# An antibody Fv against an actinomycete helix-hairpin-helix protein

Target sequence: MGTTGLAGPAPSRLTQRTGTDRTELPDRLGKPALRALAQAGISDLDAVAGHSRTELSALHGVGPRAIGILAELLAADGRDFRS

Starting Fv: VH: QVQLVQSGAEVKKPGSSVKVSCKASGGSFELYAIIWVRQAPGQGLEWMGRIGLFTGRTNYAQKFQGRVTITADKSTTTAYMELSSLRSEDTAVYYCARPVYRGGAHIFEDWGQGTLVTVSS VL: DIQMTQSPSTLSASVGDRVTITCRASQSIRLLLAWYQQKPGKAPKLLIYKSDILQSGVPSRFSGSGSGTEFTLTISSLQPDDFATYYCQQDLEEPFTFGQGTKLEIK

Predicted structure:
Amino acid sequence: MGTTGLAGPAPSRLTQRTGTDRTELPDRLGKPALRALAQAGISDLDAVAGHSRTELSALHGVGPRAIGILAELLAADGRDFRS
Amino acid sequence: QVQLVQSGAEVKKPGSSVKVSCKASGGSFELYAIIWVRQAPGQGLEWMGRIGLFTGRTNYAQKFQGRVTITADKSTTTAYMELSSLRSEDTAVYYCARPVYRGGAHIFEDWGQGTLVTVSS
Amino acid sequence: DIQMTQSPSTLSASVGDRVTITCRASQSIRLLLAWYQQKPGKAPKLLIYKSDILQSGVPSRFSGSGSGTEFTLTISSLQPDDFATYYCQQDLEEPFTFGQGTKLEIK
Repeated sequence: MGTTGLAGPAPSRLTQRTGTDRTELPDRLGKPALRALAQAGISDLDAVAGHSRTELSALHGVGPRAIGILAELLAADGRDFRS
Repeated sequence: QVQLVQSGAEVKKPGSSVKVSCKASGGSFELYAIIWVRQAPGQGLEWMGRIGLFTGRTNYAQKFQGRVTITADKSTTTAYMELSSLRSEDTAVYYCARPVYRGGAHIFEDWGQGTLVTVSS
Repeated sequence: DIQMTQSPSTLSASVGDRVTITCRASQSIRLLLAWYQQKPGKAPKLLIYKSDILQSGVPSRFSGSGSGTEFTLTISSLQPDDFATYYCQQDLEEPFTFGQGTKLEIK
């Protein structure tokens, strides 16, 4: 279940089995941002939406460019970072 | 710089369905979503719905809920809007547009050329 | 849904005039208001977003103001090319609704 062996498996919202699949974060975020997000347990856009902009900006490797891309991806789904 | 090219005009009978395509092409740009807006003759603009191209998530204006389906094909950068159970009041020009998120605002910067759908008996 | 109401519905003016179009929202939309210009047979063109930010390539005679529920679009010196219909749109929450439009007729 967990690939990292970290804290317990909190499955993503499986109620989306039809119409949408779990979506990996896009490569254009860059390797530093993807590594930082993965180390924080953030591997898809649903997990990103569970965090505030401030929390994500504080991760080493997640800079203004990466935050901008995440904001646009969330906005495209009619979503935002957590407040 | 980005071009949104829509399928051609359609004439439909009441009770049928129409599916309009919107293909995005052109230089370097990021395309995260497509929205659909319609405009009946002599009338204003009406937001119909949005598809997020990365996840496929949709949202539709309540007026169209149950009749509209917006889909996309990521491999061809093409979105589709299908409207079913057509009535004469669905006669309109249907636009697709590319929303951009800038400074906290959702702006519709690039628009397709529009597709006239005429519903008549 | 947030309703957007424009006034006037039709506006006649001469070249060189200063014209103002008003848009009201049914609830506060903060600054999240855009203005579009549409000419017959054409798709809408973005003029202003976030109430007062001019889109690149739009002439400086266009300006916007307002916040909360009341917004204005101003054309400081009307040109023949400004004959068009103008729409406001809120972008606070989906559906991103438009005003009903203001047709600007140039004498």

The target is a helix-hairpin-helix protein from Actinomycetes, possibly a single domain of it. The site combines a helical stretch from I69 to D77, the adjoining G78 and R79, a loop from T23 to P26, and the helical residues R28, L45 and D46. The starting Fv meets it chiefly through the three VH CDRs.

Antibody residues are marked VH or VL and numbered sequentially along each chain; unmarked residues belong to the target. All structures and binding outcomes here are predictions, with no affinity measurements behind them. Each step makes one edit to the best design so far and is judged against that design.

## Step 1. VH E30Q

With VH E30Q, in CDR-H1, predicted binding is weaker. The glutamate lies against R28 and forms a salt bridge with it, whereas glutamine only brushes the arginine, and the Fv changes position. The two side chains are similar in size, so the lost negative charge is the likely cause. The glutamate stays.

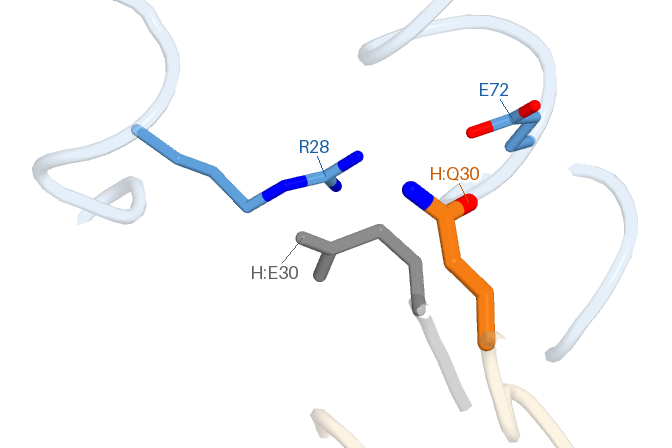
VH E30Q near target R28 and E72, with the old side chain in gray, the new one in orange and target residues in blue. Each close-up shows one of several predicted models, with close polar atoms joined by dashes; the text counts only contacts that most of the models share.

## Step 2. VH G52A

The CDR-H2 edit VH G52A is predicted to be tolerated, without benefit. Glycine grazes A76 and D77, and the added methyl group rests against D77. As the Fv resettles, VH L31 gains P26 and R28, while VH Y32 leaves E72 and L73 and VH R57 loses its packing with R79. These changes may cancel out. The edit is not kept.

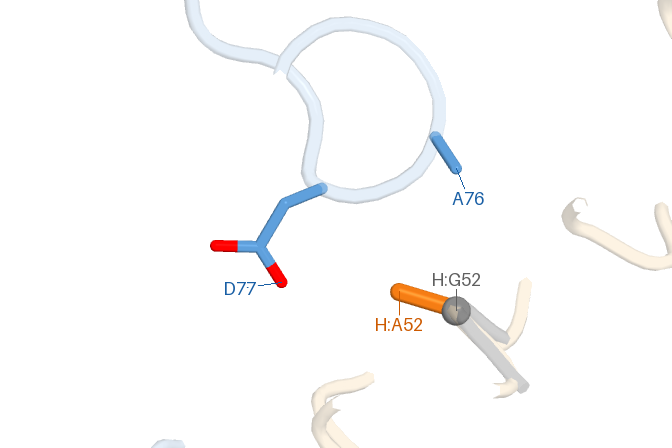
VH G52A near target A76 and D77, with the old binder overlaid on the new pose.

## Step 3. VH A33G

VH A33G, in CDR-H1, comes out behind in the prediction. Alanine's methyl group sits against A76, which glycine scarcely reaches. In the altered pose, VH R50 loses its hydrogen bond to the A76 backbone and VH Y32 leaves E72 and L73. New contacts from VH S28 and VH L31 apparently do not compensate, and alanine is retained.

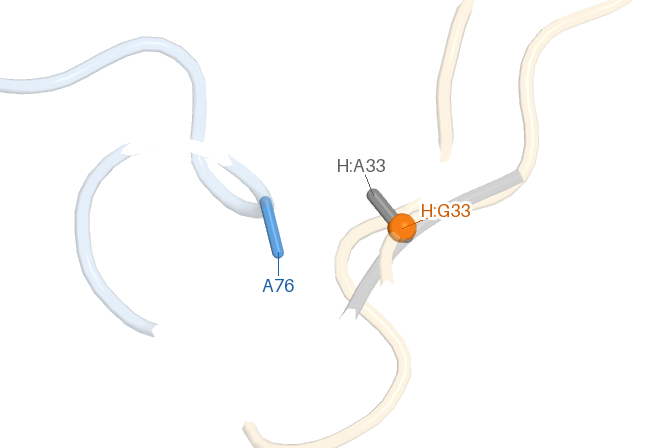
VH A33G near target A76, with the old binder overlaid on the new pose.

## Step 4. VH A33T

VH A33T gives a far poorer predicted binder. The complex can no longer be modelled reliably, so the threonine's contacts are unknown. Taken with the glycine result, this suggests a close fit against A76: a methyl group fills the space, while a branched, partly polar side chain may crowd it. Alanine stays.

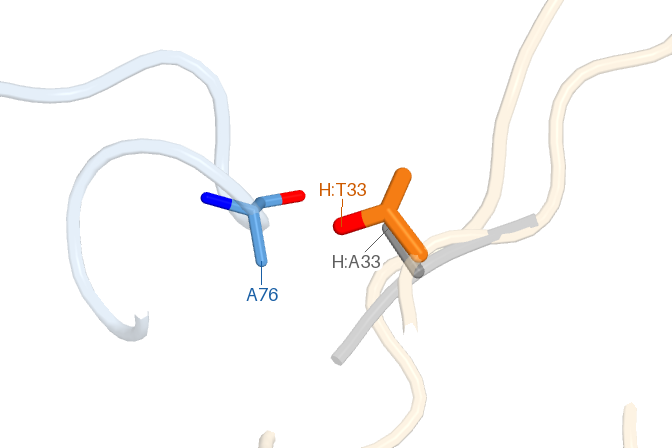
VH A33T near target A76, with the variant placed on the earlier design's pose.

## Step 5. VH T55R

Predicted binding weakens with VH T55R, in CDR-H2. Threonine touches D77 and hydrogen-bonds to it. Arginine reaches L45 and forms salt bridges with D46 and D77, but also approaches the positive R79. The Fv moves, costing VH R50 its bond to the D77 backbone and VH R57 its packing with R79. Repulsion and displacement may outweigh the new ion pairs, and the edit is dropped.

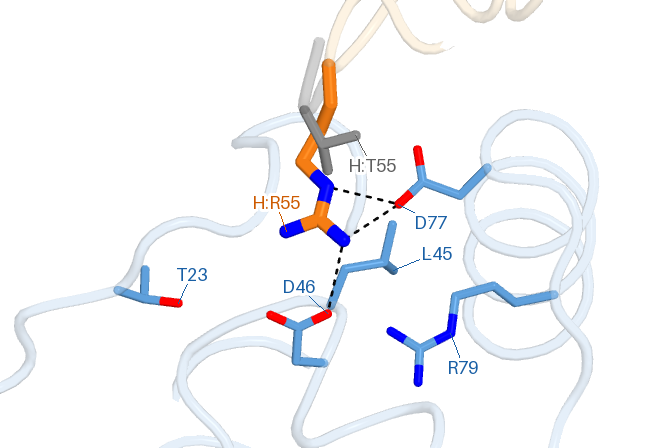
VH T55R among target T23, L45, D46, D77 and R79.

## Step 6. VH R57E

The charge reversal VH R57E, in CDR-H2, is predicted to be severely damaging. Arginine forms salt bridges with D46 and D77 and lies along R79 despite their like charges. The variant yields no dependable pose. Glutamate might seem a good partner for R79, but it would also face both aspartates, which probably matter more. Arginine remains.

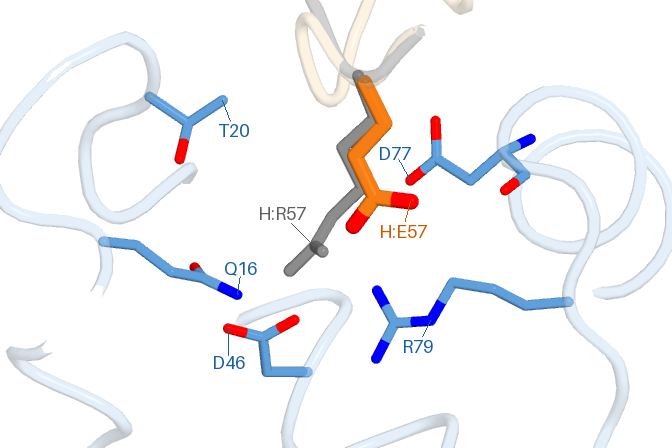
VH R57E near target D46, D77 and R79, with the variant placed on the earlier design's pose.

## Step 7. VH Y32I

VH Y32I, in CDR-H1, makes a poorer predicted binder. Tyrosine hydrogen-bonds to R28 and leans on E72 and L73. Isoleucine, in a changed pose, contacts E72 and A76 and cannot make the hydrogen bond. In this design, either that loss or the fit of a branched, nonpolar side chain could be responsible. The edit is set aside.

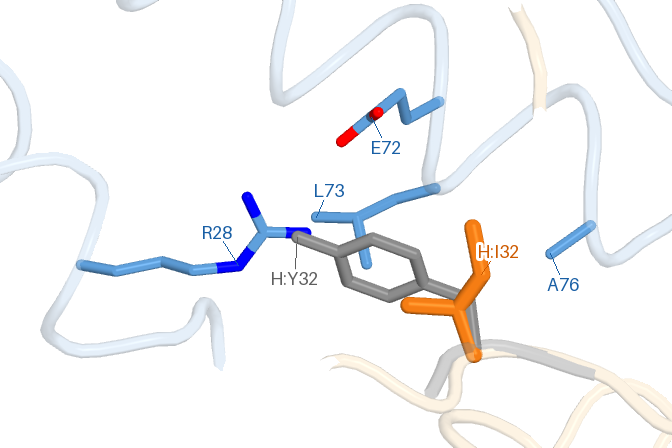
VH Y32I among target R28, E72, L73 and A76, with the old binder overlaid on the new pose.

## Step 8. VH R57W

VH R57W falls behind in the prediction. The Fv moves, and tryptophan keeps contact with D77 and R79 while reaching R17, G19 and D21. It cannot replace the salt bridges to D46 and D77, however. Together with the glutamate result, this suggests that positive charge is worth more here than a broad contact surface. Arginine is kept.

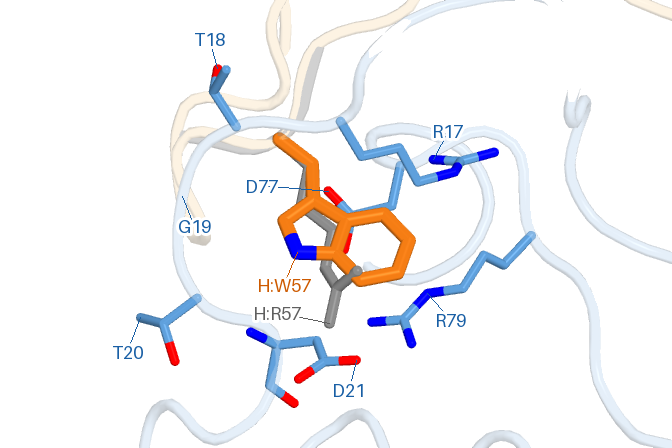
VH R57W near target R17, G19, D21, D77 and R79, with the old binder overlaid on the new pose.

## Step 9. VH R50P

With VH R50P, in CDR-H2, predicted binding is much weaker. Arginine lies against A76 and D77 and hydrogen-bonds to their backbone, a good use for a positive donor at the C-terminal end of a helix. The variant has no trustworthy modelled complex. Proline cannot donate these bonds and may also distort the antibody's own strand, so the causes cannot be separated. The edit is discarded.

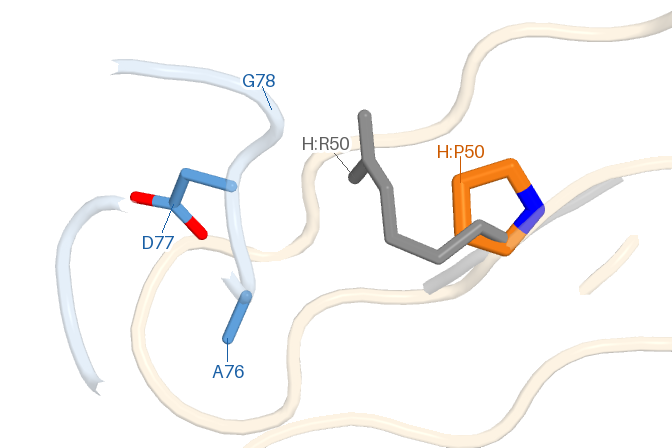
VH R50P near target A76, D77 and G78, with the variant placed on the earlier design's pose.

## Step 10. VL E94D

VL E94D, in CDR-L3, comes out ahead in the prediction. Both acids only skim G78, so direct contact explains little. As the Fv readjusts, though, VH R50 exchanges its backbone hydrogen bond at D77 for one at A75 and settles against G78. The shorter acid may help seat this arginine at the helix end. This variant becomes the best design so far.

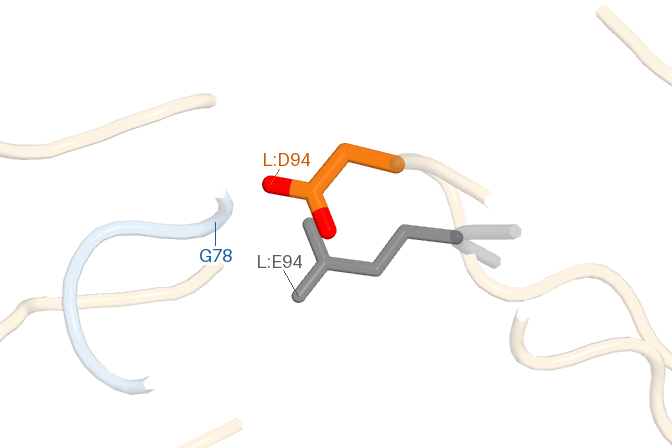
VL E94D beside target G78.

## Step 11. VH Y101R

VH Y101R, in CDR-H3, leaves predicted binding about the same. Tyrosine covers A71, E72 and A75. Arginine keeps E72 and A75 and adds a salt bridge with E72, but it gives up A71 and nears the positive R53; VH H106 also loses contact with A75. The new attraction seems to be offset, and tyrosine stays.

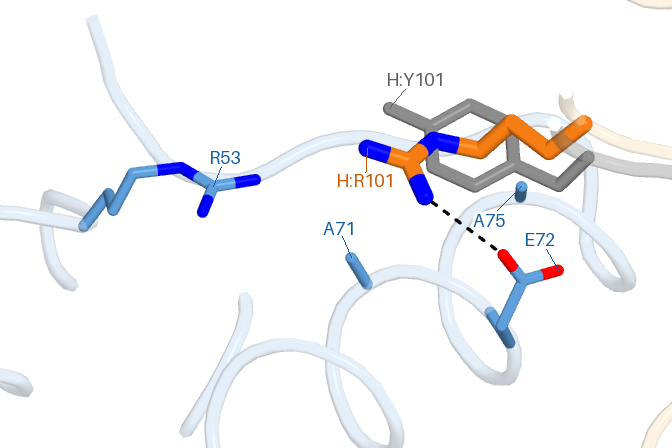
VH Y101R among target R53, A71, E72 and A75.

## Step 12. VL D94S

VL D94S is predicted to be damaging. Aspartate's light touch on G78 gives way to no consistent target contact. In the new pose, VH R50 loses its bond to the A75 backbone and its packing with D77 and G78, although VH E30 regains its salt bridge with R28. This supports the idea that a short acid helps position VH R50. Aspartate is retained.

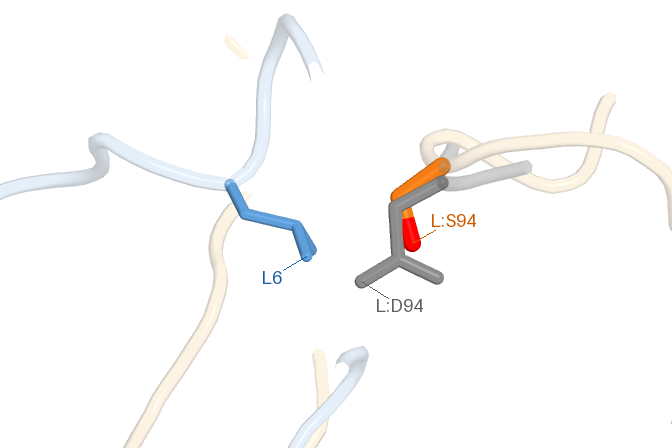
VL D94S with target L6, with the old binder overlaid on the new pose.

## Step 13. VH G56Y

The CDR-H2 edit VH G56Y comes out far behind in the prediction. Glycine has marginal contact with G19, and tyrosine equally marginal contact with T15 and R17. The Fv shifts and VH F54 loses E24. These changes hardly account for so large a drop; the loop may need a backbone shape that glycine adopts most easily. Glycine stays.

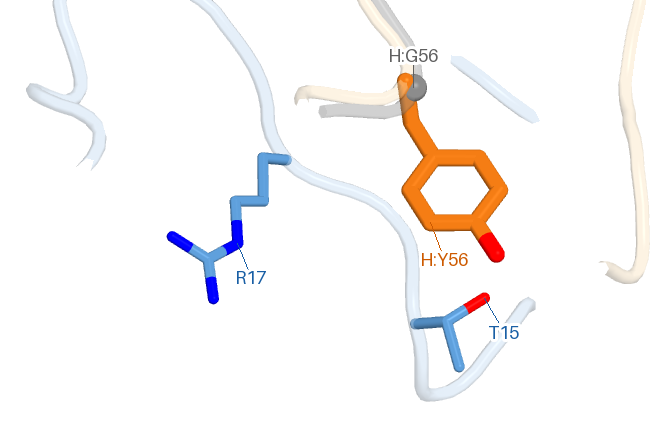
VH G56Y near target T15 and R17, with the old binder overlaid on the new pose.

## Step 14. VH P99M

Predicted binding is stronger with VH P99M, in CDR-H3. Proline makes no lasting target contact, while methionine just reaches A75 and A76. The pose adjusts, with VH R50 losing its packing against D77 and VH H106 against A75. The contacts do not clearly explain the gain, though a flexible nonpolar chain may suit the two alanines, or removing proline may relax the loop. The edit is carried forward.

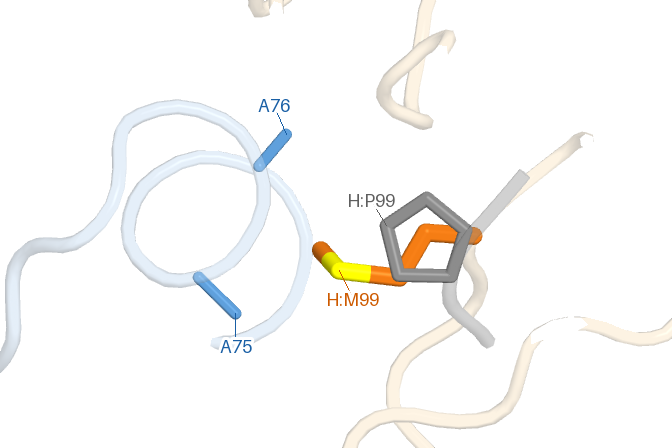
VH P99M beside target A75 and A76.

## Step 15. VH M99W

VH M99W produces a much poorer predicted binder. Methionine sits at the edge of A75 and A76, but with tryptophan no credible complex emerges. The space that accepts proline, and a slender methionine more favorably, is probably too tight for a rigid double ring. Methionine remains.

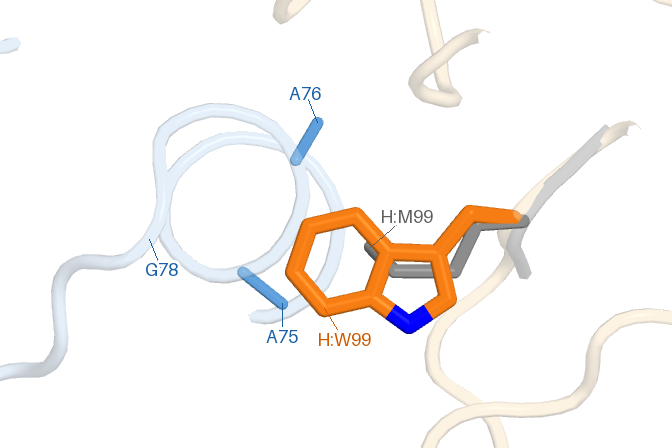
VH M99W near target A75, A76 and G78, with the variant placed on the earlier design's pose.

## Step 16. VL S51A

VL S51A, in CDR-L2, makes little difference to predicted binding. Neither serine nor alanine has a persistent contact with the target, so removing the hydroxyl presumably costs nothing at the interface. The edit is not adopted.

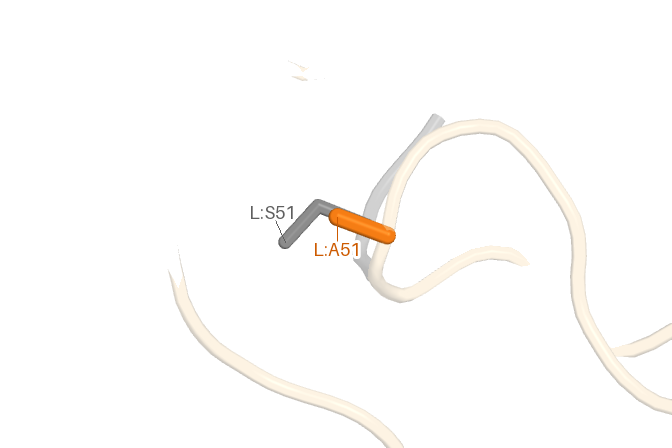
VL S51A, with no target residue close enough to be drawn.

## Step 17. VH F54Y

The CDR-H2 edit VH F54Y draws level in the prediction. Phenylalanine lies across the T23 to P26 loop and against L73. Tyrosine keeps E24, P26 and L73 and hydrogen-bonds to the E24 backbone, but loses T23 and L25. The polar bond appears to balance the lost packing, and phenylalanine is kept.

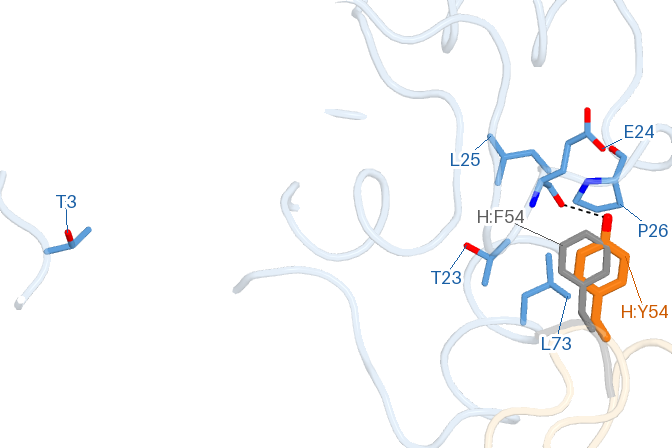
VH F54Y among target T23, E24, L25, P26 and L73.

## Step 18. VH Y32S

VH Y32S is predicted to be advantageous. In the best design so far, the tyrosine has lost its original contacts and only grazes A76, as does serine. The difference lies next door, where VH L31 gains contact with E72, perhaps because the smaller residue makes room. Isoleucine was tried while the tyrosine still engaged R28, so the two outcomes may reflect context as much as size. Serine is kept.

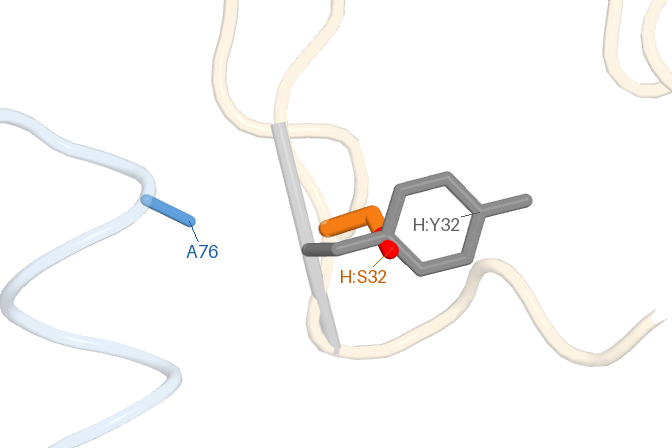
VH Y32S beside target A76.

## The resulting design

The best design overall carries VL E94D, VH P99M and VH Y32S. Its predicted binding is much stronger than that of the starting Fv, and its interface is modelled with confidence.

Final Fv: VH: QVQLVQSGAEVKKPGSSVKVSCKASGGSFELSAIIWVRQAPGQGLEWMGRIGLFTGRTNYAQKFQGRVTITADKSTTTAYMELSSLRSEDTAVYYCARMVYRGGAHIFEDWGQGTLVTVSS VL: DIQMTQSPSTLSASVGDRVTITCRASQSIRLLLAWYQQKPGKAPKLLIYKSDILQSGVPSRFSGSGSGTEFTLTISSLQPDDFATYYCQQDLEDPFTFGQGTKLEIK

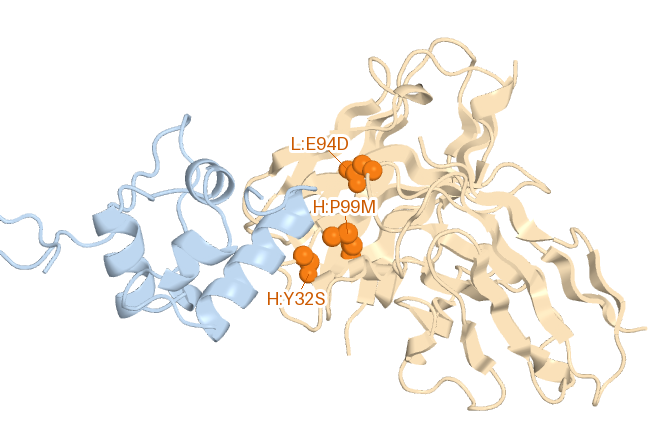
The whole final complex, with the target in pale blue, the Fv in pale orange and side chains that differ from the start as orange spheres.

## What the target wants from a binder

The predictions favor close packing along the target helix, with polar partners at its end. VH A33 supplies a methyl group against A76, and VH R50 donates hydrogen bonds to the backbone of A75 and A76. VH T55 hydrogen-bonds to D77 and touches T23 and L45. Arginine is preferred at VH 57, beside D77 and R79, although its original salt bridges are absent from the final model.

Elsewhere, the models favor an acid at VH 30 to pair with R28, and either phenylalanine or tyrosine at VH 54 to cover P26 and L73. VH L31 spans R28, I69, E72 and L73, though it is never varied. At VH 101, tyrosine and arginine serve about equally against E72 and A75.

The predicted gains all come from residues that scarcely touch the target: a short acid at VL 94, a flexible nonpolar chain at VH 99 and, once the tyrosine there has disengaged, a small residue at VH 32.

The predictions argue most strongly against threonine at VH 33, proline at VH 50, tyrosine at VH 56, glutamate at VH 57 and tryptophan at VH 99. They also disfavor removing the methyl group at VH 33 or the charge at VH 30, VH 57 or VL 94. Nor does an added salt bridge ensure a predicted gain: arginines at VH 55 and VH 101 each form new ion pairs, but each also approaches a target arginine, and neither comes out ahead.